Designing an antibody against a DUF1905 protein

The target is a DUF1905 domain-containing protein from Alphaproteobacteria, with this sequence: MRHSDPMAQFRFEAKVIYWRGPSPFFFVPIPLQHSEEIRRISKVVTYGWGMIPVEAVIGGVVFSTSLFPKNETYLLPLKTNVRRKINVTADDTVSVDMTVHSGAPK

The binder is an antibody Fv, which starts as: VH: QITLKESGPTLVKPTQTLTLTCTVSGFFSITTLINWIRQPPGKALEWLGVINSEGKKKYNAAFMSRLTITKDNSKNQVVLTMNNMDPVDTATYYCARSDYLDESLVIAYWGQGTLVTVSS VL: DIQMTQSPSSLSASVGDRVTITCKASQDIYKYLAWYQQKPGKAPKLLIYDATSRATGVPDRFSGSGYGTDFTFTISSLQPEDIATYFCQQRKSLPYTFGQGTKLEIK

The site spans target strands bearing Trp19, Phe25, Phe27, Phe68 and Lys70, and loops that include the stretch from Lys43 to Met51. Antibody residues are marked heavy or light and numbered sequentially along each chain. All structures and binding effects here are computed rather than measured, and may be mistaken.

The first design changes heavy valine 50 to tyrosine, light tyrosine 32 to threonine and light lysine 92 to leucine. The original residues meet target Trp49, Tyr47 and the loop backbone, respectively. Is predicted binding diminished? Yes, and no reliable binding position emerges. Lost aromatic packing or hydrogen bonding may contribute, but the three effects cannot be separated.

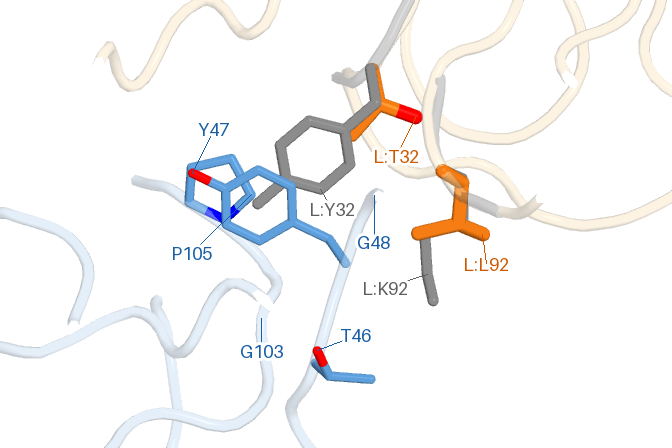
Light lysine 92 to leucine and tyrosine 32 to threonine are overlaid on the earlier pose near target Thr46 and Tyr47, with old side chains gray, new ones orange and target residues blue. These views use one predicted model apiece and draw its polar contacts as dashes; the description keeps to bonds found in a majority of the models.

In the starting design, heavy Tyr100 lies against target Trp49, Met51 and Phe68, heavy Glu103 forms a salt bridge with target Lys79, and light Asp28 makes no lasting contact. What's the verdict on heavy tyrosine 100 to phenylalanine, heavy glutamate 103 to serine and light aspartate 28 to tryptophan? Favourable: predicted binding improves greatly, and all three are carried forward.

Heavy Phe100 keeps target Met51 and Phe68, the salt bridge disappears, and light Trp28 grazes target Pro105 and Lys106. Removing a hydroxyl may suit the hydrophobic patch, though no single mutation can take the credit.

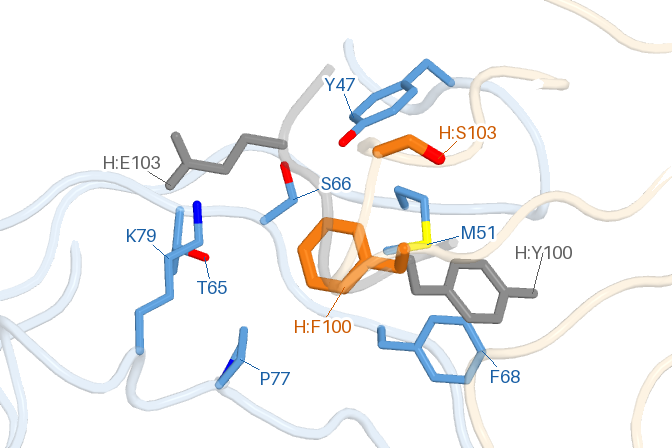
Heavy tyrosine 100 to phenylalanine and glutamate 103 to serine appear with target Met51, Phe68 and Lys79.

Heavy Leu105 rests on target Met51. Is heavy leucine 105 to valine affinity-enhancing, affinity-reducing or neutral? Strongly affinity-reducing, by prediction. The complex is too uncertain to read, but the shorter, beta-branched valine may fail to reach the methionine.

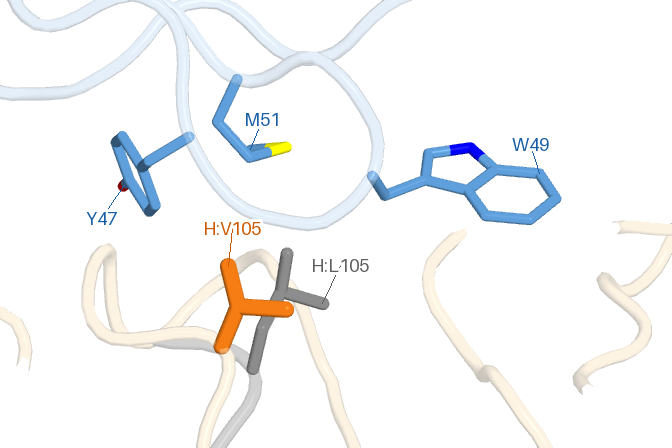
Heavy leucine 105 to valine is overlaid on the earlier pose beside target Tyr47 and Met51.

Next come heavy leucine 33 to valine, heavy serine 104 to asparagine and light tyrosine 30 to alanine. The old residues touch target Trp49, Tyr47 (faintly) and Gly103, respectively. Is it true that binding would be unaffected? No, it is predicted to drop sharply. With no dependable structure, lost packing from the two shortened side chains is only a guess.

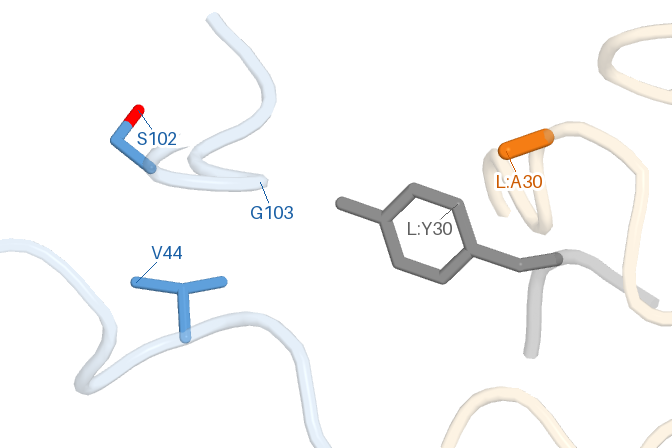
Light tyrosine 30 to alanine appears with target Val44, Ser102 and Gly103.

Heavy Ile30 sits against target Trp19 and Phe27, light Tyr32 meets target Tyr47, and light Leu94 brushes target Gly48. Imagine changing heavy isoleucine 30 to threonine, light tyrosine 32 to phenylalanine and light leucine 94 to tryptophan. How would affinity compare? It is predicted to be much lower, and the antibody's placement is unclear. A polar threonine among aromatic rings could be responsible, as could the bulky tryptophan.

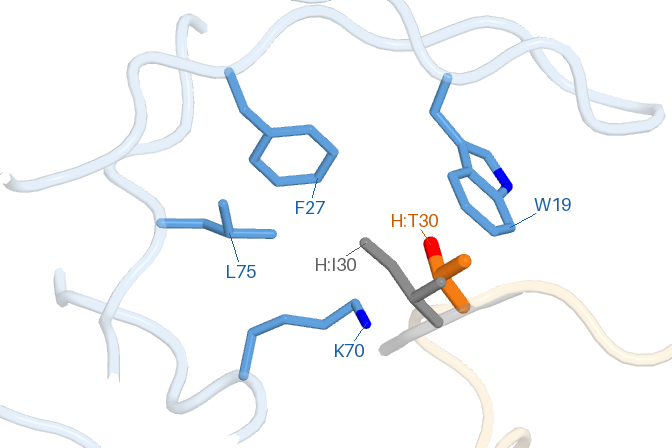
Heavy isoleucine 30 to threonine is overlaid on the earlier pose beside target Trp19 and Phe27.

Heavy Phe27 touches target Pro22 and Ser23, heavy Phe100 target Met51 and Phe68, and light Tyr32 target Tyr47. Is there any benefit from heavy phenylalanine 27 to isoleucine, heavy phenylalanine 100 to leucine and light tyrosine 32 to phenylalanine? None; together they are a predicted liability.

Heavy Leu100 and light Phe32 keep their partners and add others, but heavy Ile27 only skims target Ser23. Target Gly48 also loses its hydrogen bond to light Arg91 and its contact with light Tyr96. These losses may outweigh the new packing.

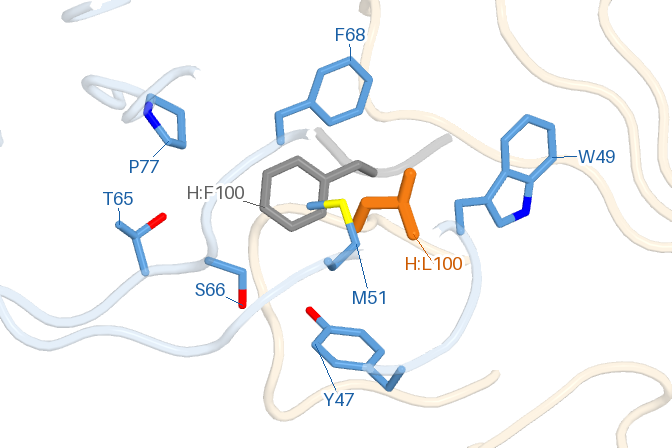
Heavy phenylalanine 100 to leucine appears with target Trp49, Met51 and Phe68.

Light Lys92 hydrogen-bonds to the backbone of target Val44 and Thr46, while its own backbone pairs with target Gly48. Does light lysine 92 to valine diminish binding? Yes, in the prediction. Valine only brushes the loop, and those bonds vanish, as does the one from light Arg91. Its side chain cannot donate hydrogen bonds, and new contacts elsewhere apparently fail to compensate.

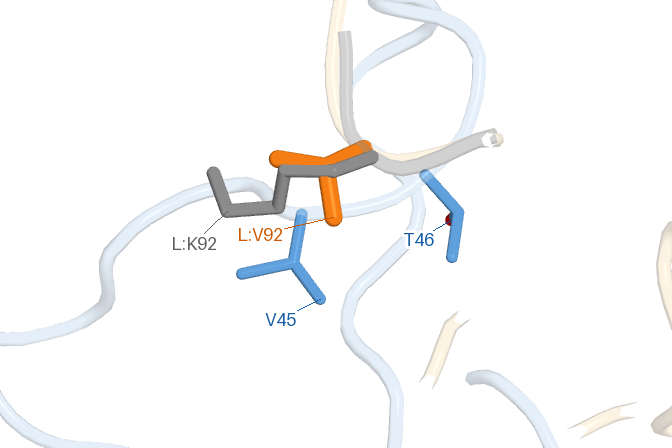
Light lysine 92 to valine appears near target Val45 and Thr46, with the old binder overlaid on the new pose.

What's the verdict on heavy phenylalanine 100 to arginine, replacing the ring against target Met51 and Phe68? Very unfavourable, with much weaker predicted binding. No trustworthy arrangement emerges, but burying a charge in this hydrophobic patch is probably costly.

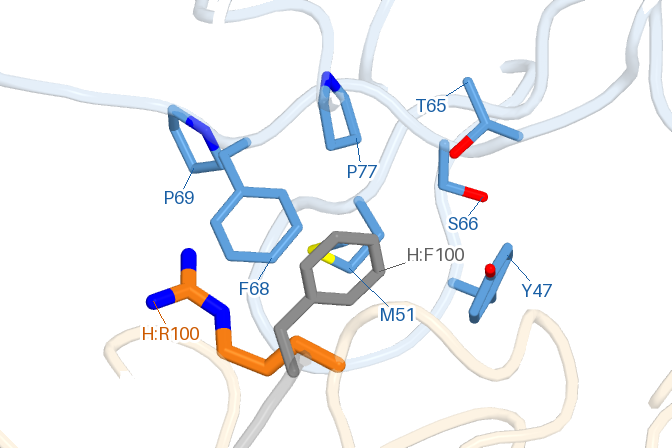
Heavy phenylalanine 100 to arginine appears with target Met51, Phe68 and Pro77.

Heavy Asn52 lies against target Trp49. How should heavy asparagine 52 to tryptophan be classified? As strongly affinity-reducing, according to the computation. The binding geometry is unresolved; the double ring may be too large for the space.

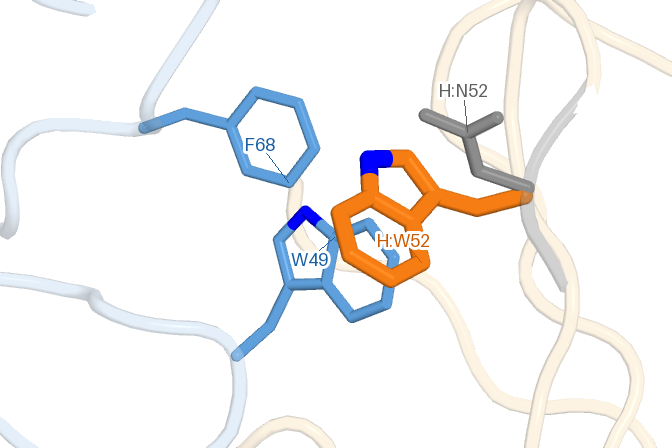
Heavy asparagine 52 to tryptophan is overlaid on the earlier pose beside target Trp49 and Phe68.

Heavy Leu101 nestles against target Phe25 and Pro77. Would heavy leucine 101 to tryptophan leave binding unaffected? No, predicted binding falls steeply, without a convincing docked structure. A spot that accommodates leucine may lack room for a broad, rigid ring.

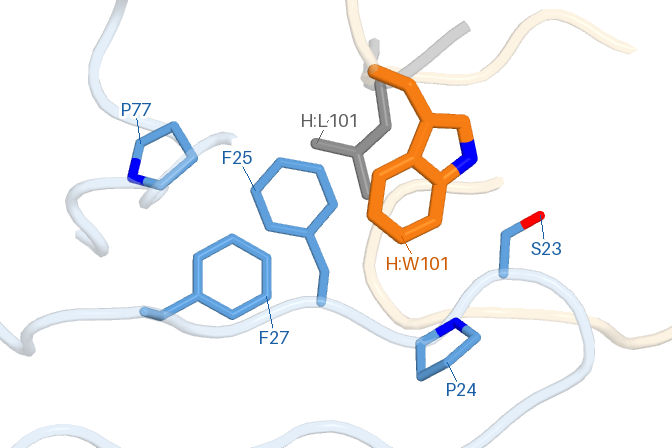
Heavy leucine 101 to tryptophan appears with target Phe25, Phe27 and Pro77.

Heavy Lys56 flanks target Trp49. Imagine a design differing from the best design so far only by heavy lysine 56 to leucine. How would affinity compare? It is expected to be lower. Leucine still touches the tryptophan, and heavy Ile30 gains contact with target Lys70, so the contacts do not explain the decline.

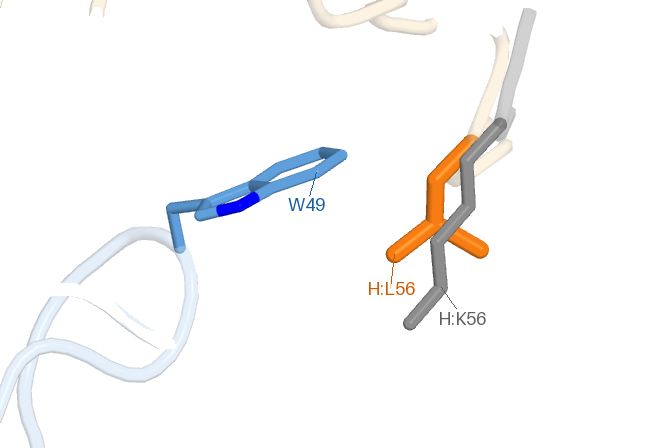
Heavy lysine 56 to leucine appears beside target Trp49.

Another design combines heavy asparagine 52 to tyrosine, light tryptophan 28 to glutamine and light tyrosine 96 to leucine. The old residues respectively contact target Trp49, graze target Pro105 and Lys106, and rest on target Gly48. Is there any benefit? None; predicted binding is far weaker, and the pose is uncertain. A large ring at heavy 52 may again cause crowding, though either light mutation could contribute.

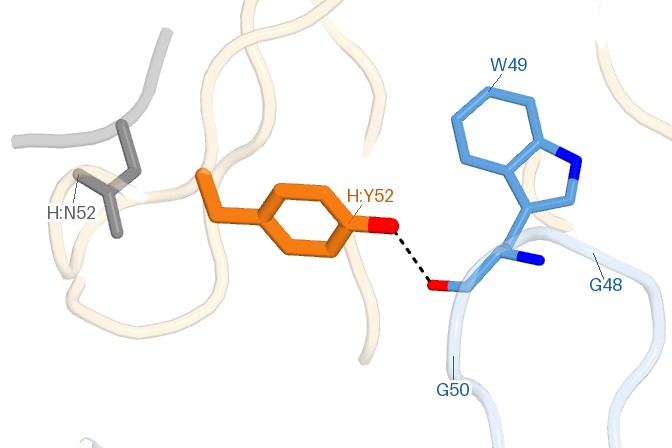
Heavy asparagine 52 to tyrosine appears with target Gly48, Trp49 and Gly50.

Is binding diminished by heavy leucine 105 to phenylalanine, at the contact with target Met51? No, predicted binding is about the same, and the leucine is retained. The ring leans on target Tyr47 instead, perhaps trading one hydrophobic contact for a comparable one.

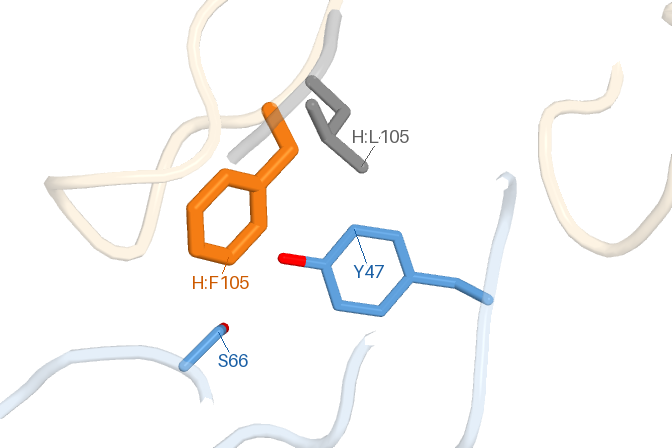
Heavy leucine 105 to phenylalanine appears near target Tyr47 and Ser66, with the old binder overlaid on the new pose.

Heavy Leu33 touches target Trp49. What's the verdict on heavy leucine 33 to phenylalanine? Favourable: modelled binding improves, and the mutation is kept. The ring holds target Trp49 and also reaches Met51 and Phe68, probably filling this hydrophobic patch more completely. Elsewhere, target Ala104 gains a contact with light Tyr32 and a backbone hydrogen bond from light Tyr67.

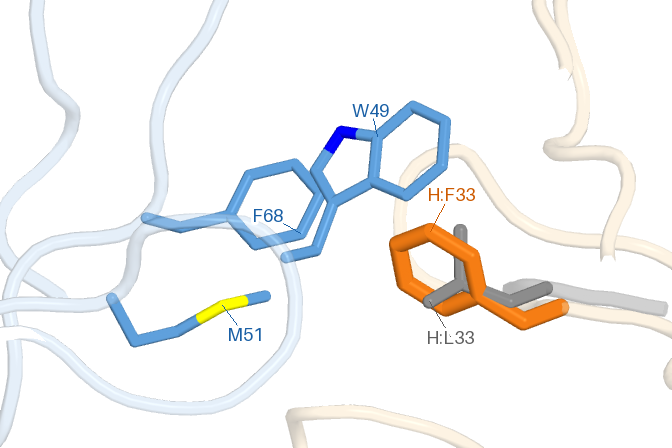
Heavy leucine 33 to phenylalanine appears with target Trp49, Met51 and Phe68.

Heavy Glu54 forms a salt bridge with target Lys70, heavy Phe100 now meets target Met51, Ser66, Phe68 and Pro77, and heavy Leu105 touches target Met51. How should the combination of heavy glutamate 54 to aspartate, phenylalanine 100 to tyrosine and leucine 105 to proline be classified? As greatly reducing predicted affinity.

The salt bridge survives, but heavy Tyr100 keeps only target Phe68, and heavy Pro105 scarcely reaches target Tyr47 and Met51. The added hydroxyl or proline's constrained backbone may unsettle the loop that carries both.

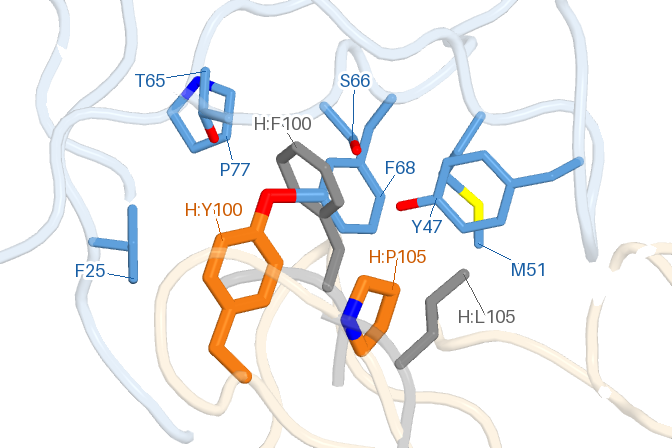
Heavy phenylalanine 100 to tyrosine and leucine 105 to proline appear near target Tyr47, Met51 and Phe68, with the old binder overlaid on the new pose.

Heavy Asn52 still adjoins target Trp49. Is it true that heavy asparagine 52 to leucine would leave binding unaffected? No, predicted binding rises, and this becomes the best design so far. Leucine touches both target Trp49 and Phe68, plausibly adding hydrophobic surface without a ring's bulk. Other contacts shift too: heavy Ser104 and Leu105 settle against target Tyr47, while heavy Thr31 leaves target Phe68.

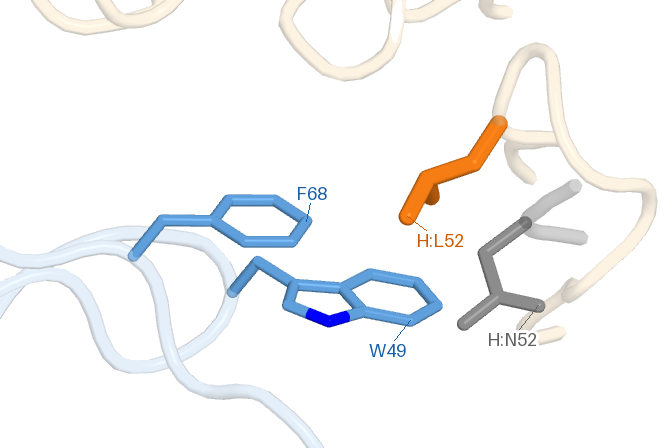
Heavy asparagine 52 to leucine appears with target Trp49 and Phe68.

Light Lys92 now bonds to the backbone of target Lys43, Thr46 and Gly48. Imagine changing only light lysine 92 to arginine. How would affinity compare? Computed affinity is lower. Arginine preserves the charge and these bonds and adds contact with target Val44, so the contacts leave the loss unexplained.

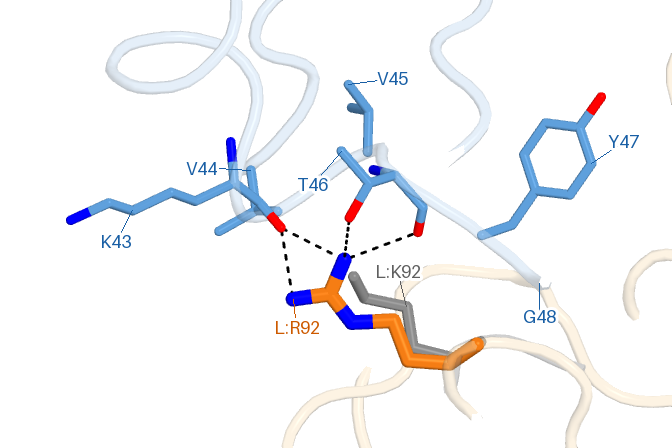
Light lysine 92 to arginine appears with target Lys43 through Gly48.

Light Leu94 makes glancing contact with target Gly48 and Trp49. Is there any benefit from light leucine 94 to isoleucine? None; it is a large predicted liability. Isoleucine makes no stable contact, and despite gains elsewhere, heavy Leu101, heavy Leu105 and light Trp28 lose target Lys79, Tyr47 and Pro105, respectively. Branching closer to the backbone may shift how the antibody sits.

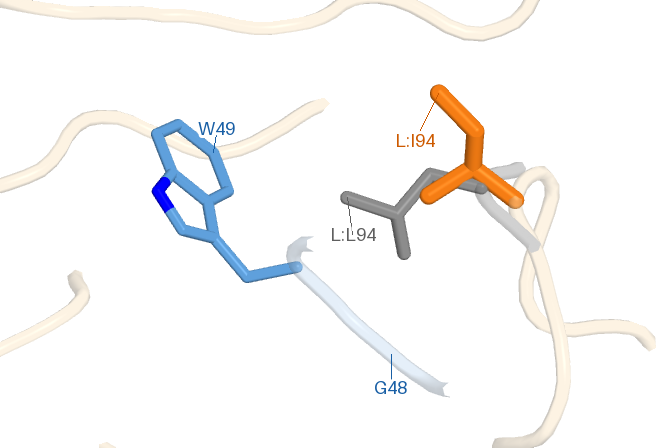
Light leucine 94 to isoleucine appears with target Gly48 and Trp49.

The best design overall carries heavy leucine 33 to phenylalanine, asparagine 52 to leucine, tyrosine 100 to phenylalanine and glutamate 103 to serine, plus light aspartate 28 to tryptophan. It is predicted to bind far better than the start, with moderate confidence in its interface. Its sequence is: VH: QITLKESGPTLVKPTQTLTLTCTVSGFFSITTFINWIRQPPGKALEWLGVILSEGKKKYNAAFMSRLTITKDNSKNQVVLTMNNMDPVDTATYYCARSDFLDSSLVIAYWGQGTLVTVSS VL: DIQMTQSPSSLSASVGDRVTITCKASQWIYKYLAWYQQKPGKAPKLLIYDATSRATGVPDRFSGSGYGTDFTFTISSLQPEDIATYFCQQRKSLPYTFGQGTKLEIK

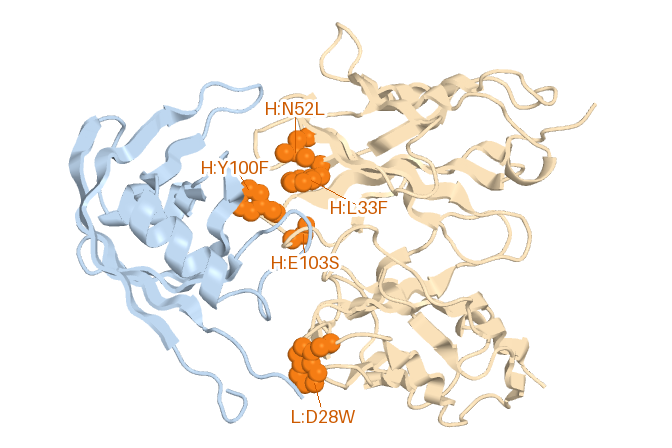
The final complex shows the target in pale blue, the binder in pale orange and side chains that differ from the start as orange spheres.

The predictions favour closely fitted hydrophobic side chains around target Trp49, Met51 and Phe68. Phenylalanine at heavy 33 and leucine at heavy 52 each help as single mutations, while phenylalanine at heavy 100 helps as part of a group. Nearby, they favour leucine at heavy 101 and leucine or phenylalanine at heavy 105. Heavy Ile30 covers target Trp19 and Phe27, and heavy Glu54 pairs with target Lys70, though neither is tested alone.

Along the target loop, the favoured design keeps lysine at light 92, the backbone bond from light Arg91 to target Gly48, and leucine at light 94. The predictions argue against large rings at heavy 52 or 101, arginine at heavy 100, valine at heavy 105 and leucine at heavy 56. Even conservative replacements at light 92 and 94 weaken predicted binding, suggesting that shape matters here as well as chemical class.